The target is a Knr4/Smi1-like domain-containing protein. The site considered here is formed mainly by helices and loops, and it mixes charged side chains with histidines, aromatic rings and glycines.

Target sequence: MTVDLTLMFERLEHWLAAHAPRIHAELEAGASDADLDALEVATGHRLPAAYRALYGRHLYWGRTFPLDHVPLGHVLHEWLVWQQLEAEFQETQGHTSHPAGAITPQYINLGWIPFLKDWGGNSVGIDLAPGPGGVSGQVITFGRDERDKYVLASSLEDFLQEYLRRLEAGRVTSSLSGDPPGQAEHLALHDASGEPVDTYRTLADLFPGFGASPRR

The binder is a 126-residue nanobody with this starting sequence: EVQLVESGGGLVQPGGSLRLSCAASGRTSYVDIMAWYRQAPGKGRELVAGISYSRVNKYADSVKGRFTISRDNAKNTLYLQMNSLRPEDTAVYYCAANPVGAMMGDIDSEDFYDYWGQGTLVTVSS

Structure prediction before any mutation:
Amino acid sequence: MTVDLTLMFERLEHWLAAHAPRIHAELEAGASDADLDALEVATGHRLPAAYRALYGRHLYWGRTFPLDHVPLGHVLHEWLVWQQLEAEFQETQGHTSHPAGAITPQYINLGWIPFLKDWGGNSVGIDLAPGPGGVSGQVITFGRDERDKYVLASSLEDFLQEYLRRLEAGRVTSSLSGDPPGQAEHLALHDASGEPVDTYRTLADLFPGFGASPRR
Amino acid sequence: EVQLVESGGGLVQPGGSLRLSCAASGRTSYVDIMAWYRQAPGKGRELVAGISYSRVNKYADSVKGRFTISRDNAKNTLYLQMNSLRPEDTAVYYCAANPVGAMMGDIDSEDFYDYWGQGTLVTVSS
Repeated sequence: MTVDLTLMFERLEHWLAAHAPRIHAELEAGASDADLDALEVATGHRLPAAYRALYGRHLYWGRTFPLDHVPLGHVLHEWLVWQQLEAEFQETQGHTSHPAGAITPQYINLGWIPFLKDWGGNSVGIDLAPGPGGVSGQVITFGRDERDKYVLASSLEDFLQEYLRRLEAGRVTSSLSGDPPGQAEHLALHDASGEPVDTYRTLADLFPGFGASPRR
Repeated sequence: EVQLVESGGGLVQPGGSLRLSCAASGRTSYVDIMAWYRQAPGKGRELVAGISYSRVNKYADSVKGRFTISRDNAKNTLYLQMNSLRPEDTAVYYCAANPVGAMMGDIDSEDFYDYWGQGTLVTVSS
């Protein structure tokens, strides 16, 4: 199946303009191919076409997702921090993959390239160095506190299509926060009972039912 | 190699307003969190307000409802709108920034920030 990424981004932008106008106003200009090429050179990884297209559309998507989008200029710096930590802090004990074998069960893997983050050292990203049962380019959870790691989609294209489907079906709640209250929009996907996810144990909880596999 | 330059300080009467600016230059793509700190004579520096690249913010209790922090990511500029100023707001105000990749720790800690400006004086006096 061929994914028309341009049409998908246009629909996402239209949804944001109609339903989350503060988030829509935060969208920034697209990154250049040169900026993306530089990221490939610096990390030693070839970026999937959808990853390049996401950042080519907007280098920063703001709060379009239930986690902060990582602005392109931040991606390399975060990757370099993990590179510096690898020699001292790499470990495999206590790290798991869901499904088993899909994600290399370790703390740090320099093939993990983020695009979403929390404020605590945890991310959603693409996996360019999967385990034997995984797929290169699969979307996963990882980071400081994400010992149990989850596949959310087999590709970034599939992740974005499922997310847009949830938004267009109204399976999302937009809320306002900030100081003073009401200045910032935040989106929360609905769980299986139809309630917005407003507390979570792992980042995978923010994306209920993504990945199609039963979670443990 | 990030430089921060504050401006907008001055003398103002109690109840007045000022708007501070902090222009960031250099390798600003490495900056995530920016903050305003202040230091009154004879006291340590204290957080006034902080804001992330995604505009999540935090305020000291003493300034909530009177001060508004904001940022313009395209211009790499941090702002502080100060309303209903009081004599106890008299201080040198500093812009501070941390690099990308720092864990979200205690945003109130001075050690969290690698880059600091030289400060701008705000005097609230009749």

Numbering is sequential along each chain and follows no antibody scheme. However plausible they look, the structures and binding effects below are computed, not measured. Each design is made from, and compared with, the current lead, which is initially the starting nanobody.

Problem: Would Y53V, in CDR2, hurt how this binder sticks to the target?

Solution: Yes, it is predicted to hurt, so Y53 stays. Valine gives up an aromatic ring and a hydroxyl, but neither design is placed reliably enough for contacts to explain the loss.

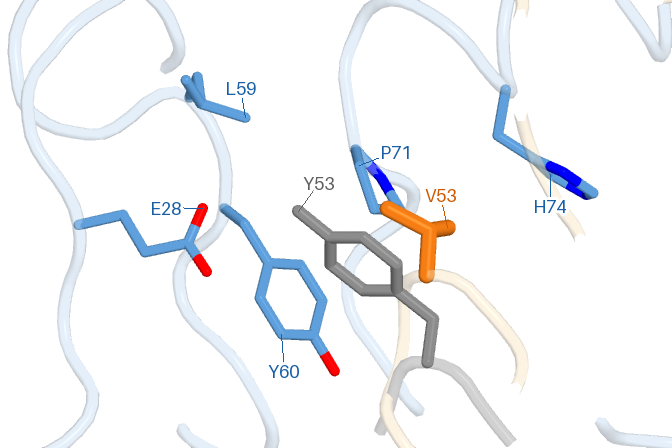
Y53V is shown with target E28, Y60, P71 and H74, with the old side chain gray, the new one orange and target residues blue. Dashes in these pictures mark polar contacts in a single prediction; the text counts only contacts that most of the models share.

Problem: Might the S29N+P99D+M103F design be expected to bind the target more poorly?

Solution: No; it should bind better, and it becomes the current lead. A credible pose now appears: N29 in CDR1 grazes target G73 and H74, while in CDR3, F103 brushes target R144 and D99 has no consistent partner. No single mutation can take the credit.

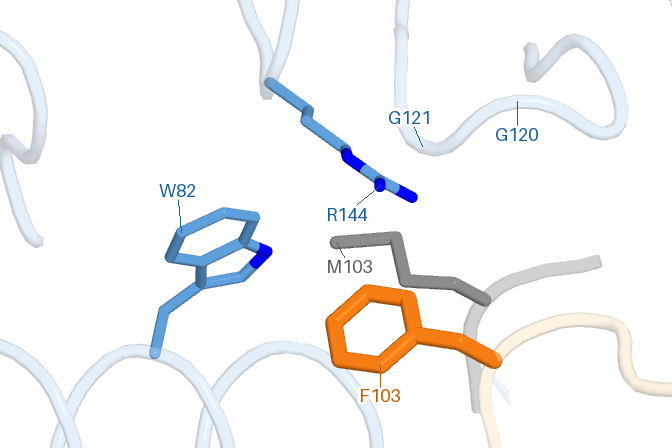
M103F is shown with target W82, G120, G121 and R144.

Problem: How does V31L, in CDR1, affect recognition of the target?

Solution: Predicted recognition improves greatly, and this becomes the current lead. Valine and leucine both hydrogen-bond to target H74 through the backbone, so that contact does not explain the gain. Leucine, which branches farther from the backbone, may suit the loop's shape better.

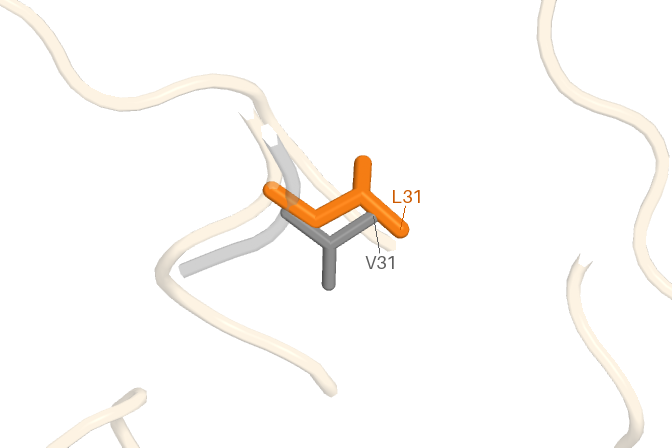
V31L is shown with no target residue near enough to draw.

Problem: Would N29S+Y53F+M104W make a stronger or a weaker candidate for binding?

Solution: Much weaker, the prediction suggests, and no reliable pose remains. In the current lead, Y53 hydrogen-bonds to target E28 and packs against E28, Y60, P71 and H74, while binder M104 rests on target W119. Phenylalanine's missing hydroxyl could matter, but its effect is not isolated.

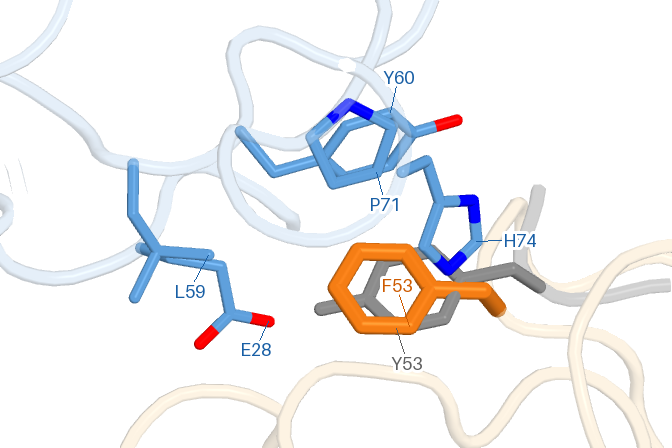
Y53F is shown with target E28, Y60, P71 and H74.

Problem: If the current lead acquires S52H, in CDR2, which direction would binding move?

Solution: Sharply downward, most likely. S52 has no lasting target contact, yet with histidine the binder cannot be placed with confidence. There may be too little room for a ring.

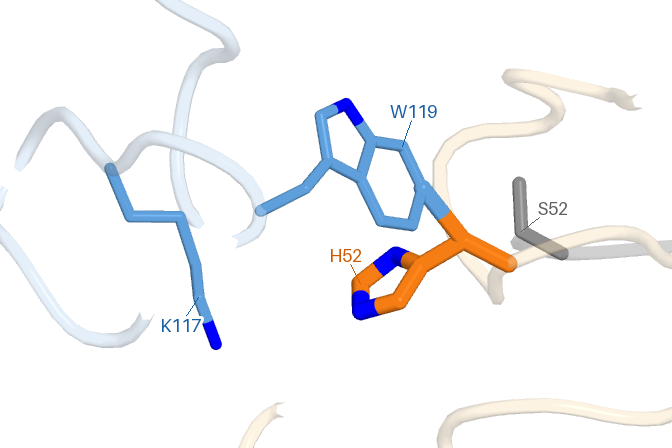
S52H is shown with target K117 and W119.

Problem: Quick check on Y53W: gain, loss, or wash?

Solution: A large predicted loss, with no dependable pose. Tryptophan is aromatic but larger, and it lacks the hydroxyl. Together with the valine result, this suggests that tyrosine's shape and hydrogen bonding suit the patch around target E28.

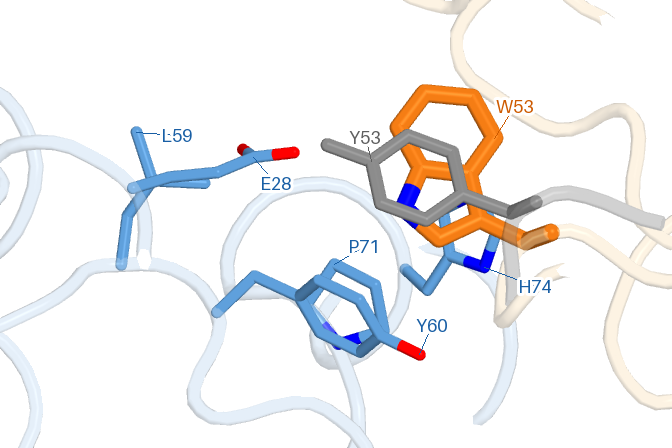
Y53W is shown with target E28, Y60, P71 and H74.

Problem: Would A102W, in CDR3, hurt how the binder sticks?

Solution: Yes, it is predicted to hurt badly. Alanine sits against target W82, and tryptophan also reaches V81, L85 and R144. Elsewhere, binder S54 gains a hydrogen bond to target D68 and binder R55 settles against target E26, but binder V100 loses its packing with target E78. The bulky ring may shift the binder into a poorer fit despite the new contacts.

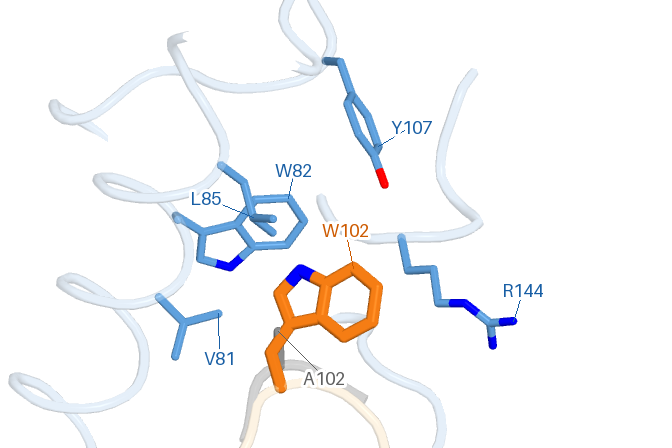
A102W is shown with target V81, W82, L85 and R144.

Problem: Might N29D+S54F+F103H be expected to bind more poorly?

Solution: Yes, far poorer binding is expected, and the pose becomes uncertain. In the current lead, the S54 backbone hydrogen-bonds to target R63, and F103 lies against target G121 and R144. Added charge at 29, bulk at 54 or polarity at 103 could each contribute.

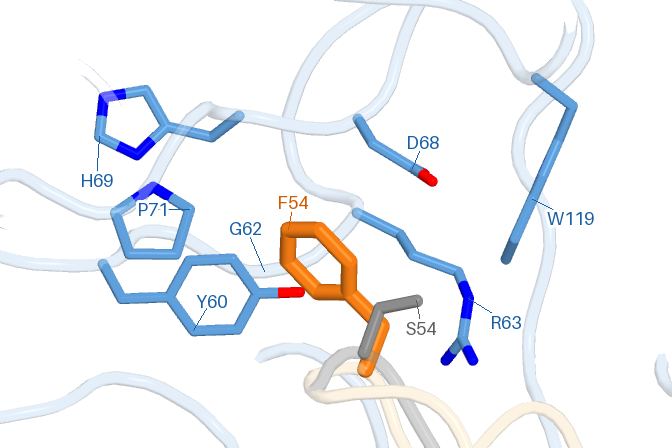
S54F, overlaid on the earlier design's pose, is shown with target Y60, R63, D68 and W119.

Problem: What does D32Q, in CDR1, do to recognition of the target?

Solution: Predicted recognition suffers greatly. D32 packs against target H74, whereas the glutamine design finds no convincing pose. A short, acidic side chain may suit that histidine better than a longer, neutral one.

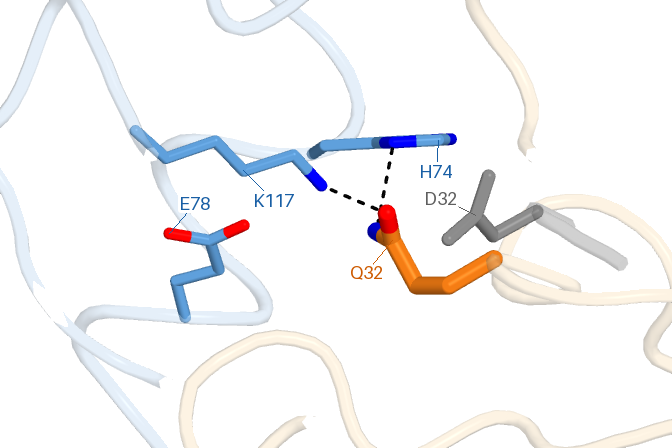
D32Q is shown with target H74, E78 and K117.

Problem: Would R55N+A102V+F103L be a stronger or a weaker candidate?

Solution: Far weaker, by prediction, with no trustworthy placement. Binder R55 only skims target E26 and R63, while A102 and F103 provide CDR3 packing. Enlarging the alanine or removing the ring might spoil that fit, but the three effects cannot be separated.

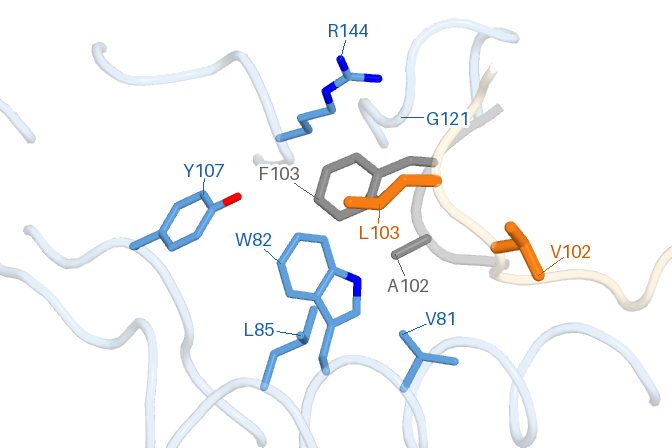
A102V+F103L is shown with target W82, L85, G121 and R144.

Problem: Suppose the current lead acquires M104F, in CDR3. Which way would binding move?

Solution: Steeply downward, most likely. Methionine packs against target W119, which phenylalanine hardly reaches, and a new hydrogen bond from binder S54 to target D68 does not compensate. A flexible chain may fit against this tryptophan better than a rigid ring does.

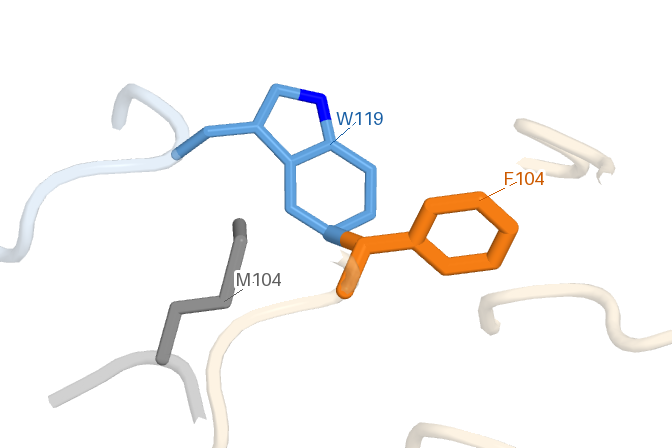
M104F is shown with target W119, with the old binder overlaid on the new pose.

Problem: Is Y53V+V56Y+V100Q a gain, a loss, or a wash?

Solution: A heavy predicted loss, leaving the pose unresolved. In the current lead, V56 only brushes target R63, but V100 packs against target H74, H77 and E78, and its backbone hydrogen-bonds to H77. Y53V is already unfavorable alone in the starting design, and a longer, polar residue at 100 may add to the cost.

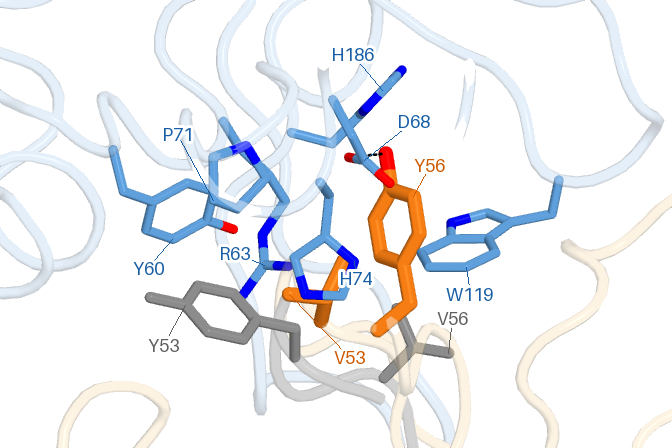
Y53V+V56Y is shown with target Y60, R63, P71 and H74.

Problem: Would S54I, in CDR2, hurt the binder's hold on the target?

Solution: Yes, it is predicted to hurt severely, and no clear pose survives. Serine bonds to target R63 through its backbone, which isoleucine could also do in principle. Its branched, hydrophobic bulk may instead crowd the site or distort the loop.

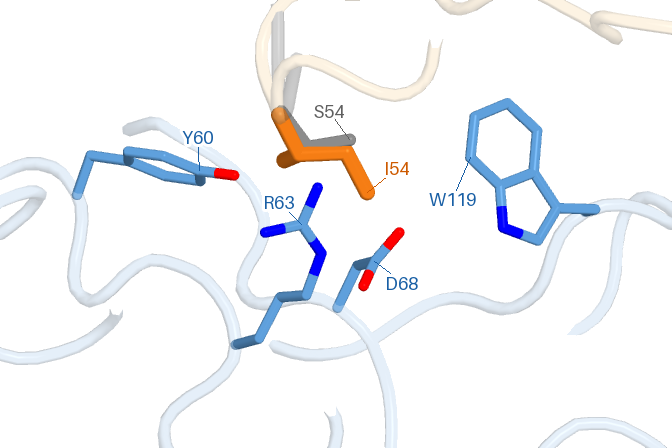
S54I, overlaid on the earlier design's pose, is shown with target Y60, R63, D68 and W119.

Problem: Might Y30N+D32Y+S54W bind more poorly?

Solution: Yes, much poorer binding is expected, without a settled pose. In the current lead, these three residues contact target H77, H74 and R63, respectively. Large rings at 32 and 54 are plausible culprits, though none of the mutations is isolated.

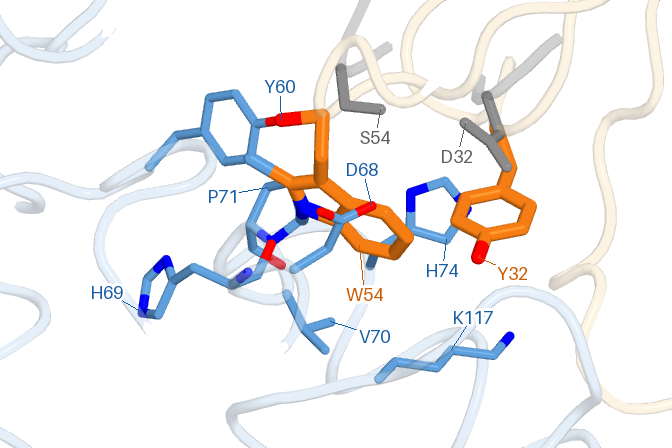
D32Y+S54W is shown with target Y60, D68, H74 and K117.

Problem: How does recognition respond to D32S?

Solution: Modelled recognition suffers badly, and the binder's placement becomes unreliable. Since small serine and longer glutamine both fare poorly, size alone seems an unlikely explanation. Aspartate's negative charge may matter beside target H74.

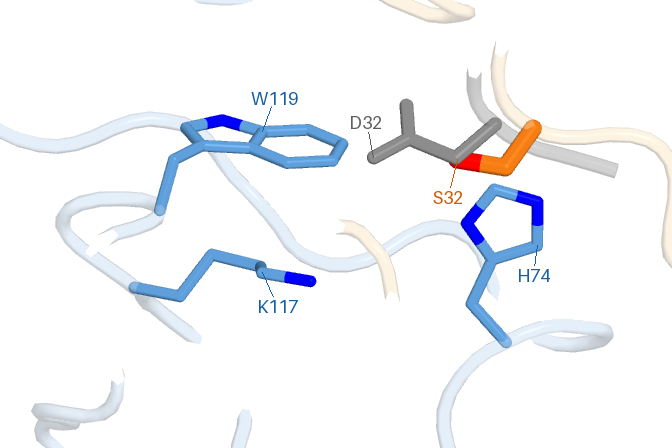
D32S is shown with target H74, K117 and W119.

Problem: Would Y30S, in CDR1, give a stronger or a weaker candidate?

Solution: Stronger, the prediction suggests, and it becomes the current lead. Both tyrosine and serine pack against target H77, so the ring appears dispensable, although this contact does not explain the gain.

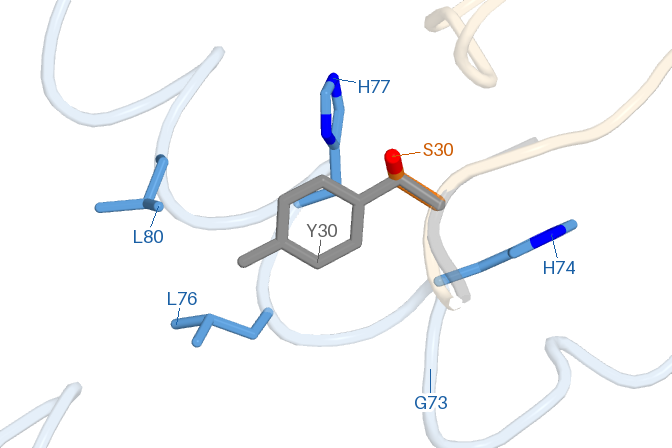
Y30S is shown with target G73, H74, L76, H77 and L80.

The best design overall carries S29N+Y30S+V31L+P99D+M103F. It is predicted to bind far better than the start, and its interface is modelled with moderate confidence.

Final sequence: EVQLVESGGGLVQPGGSLRLSCAASGRTNSLDIMAWYRQAPGKGRELVAGISYSRVNKYADSVKGRFTISRDNAKNTLYLQMNSLRPEDTAVYYCAANDVGAFMGDIDSEDFYDYWGQGTLVTVSS

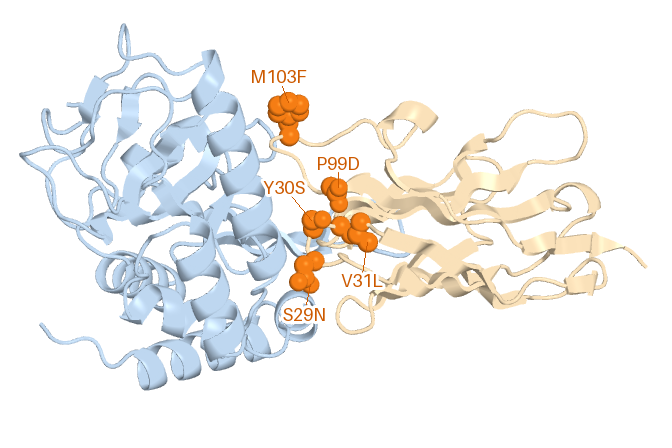
The whole final complex is shown with the target pale blue, the binder pale orange and side chains that differ from the start as orange spheres.

The predictions favor a binder whose CDR1 and CDR3 meet on the target helix bearing G73, H74 and H77. In CDR1, they favor a small serine at 30 against target H77, leucine at 31 with its backbone bonded to target H74, and aspartate at 32 against target H74 and W119. In CDR2, they favor tyrosine at 53, which packs against target Y60, P71 and H74 and, like binder framework residue N73, hydrogen-bonds to target E28.

In CDR3, the favored design places a compact, hydrophobic V100 against target H74, H77 and W119, an aromatic F103 against target G120 and R144, and a flexible M104 on target W119. The backbones of binder V100, G101, A102 and M104 hydrogen-bond to target H77, K117, G121 and W119, respectively, so loop shape probably matters too. Binder N29, D99 and F103 are supported only as a group.

The predictions argue against adding bulk at binder positions 52, 54 and 102, putting a ring at 104, removing the charge at 32, or replacing Y53.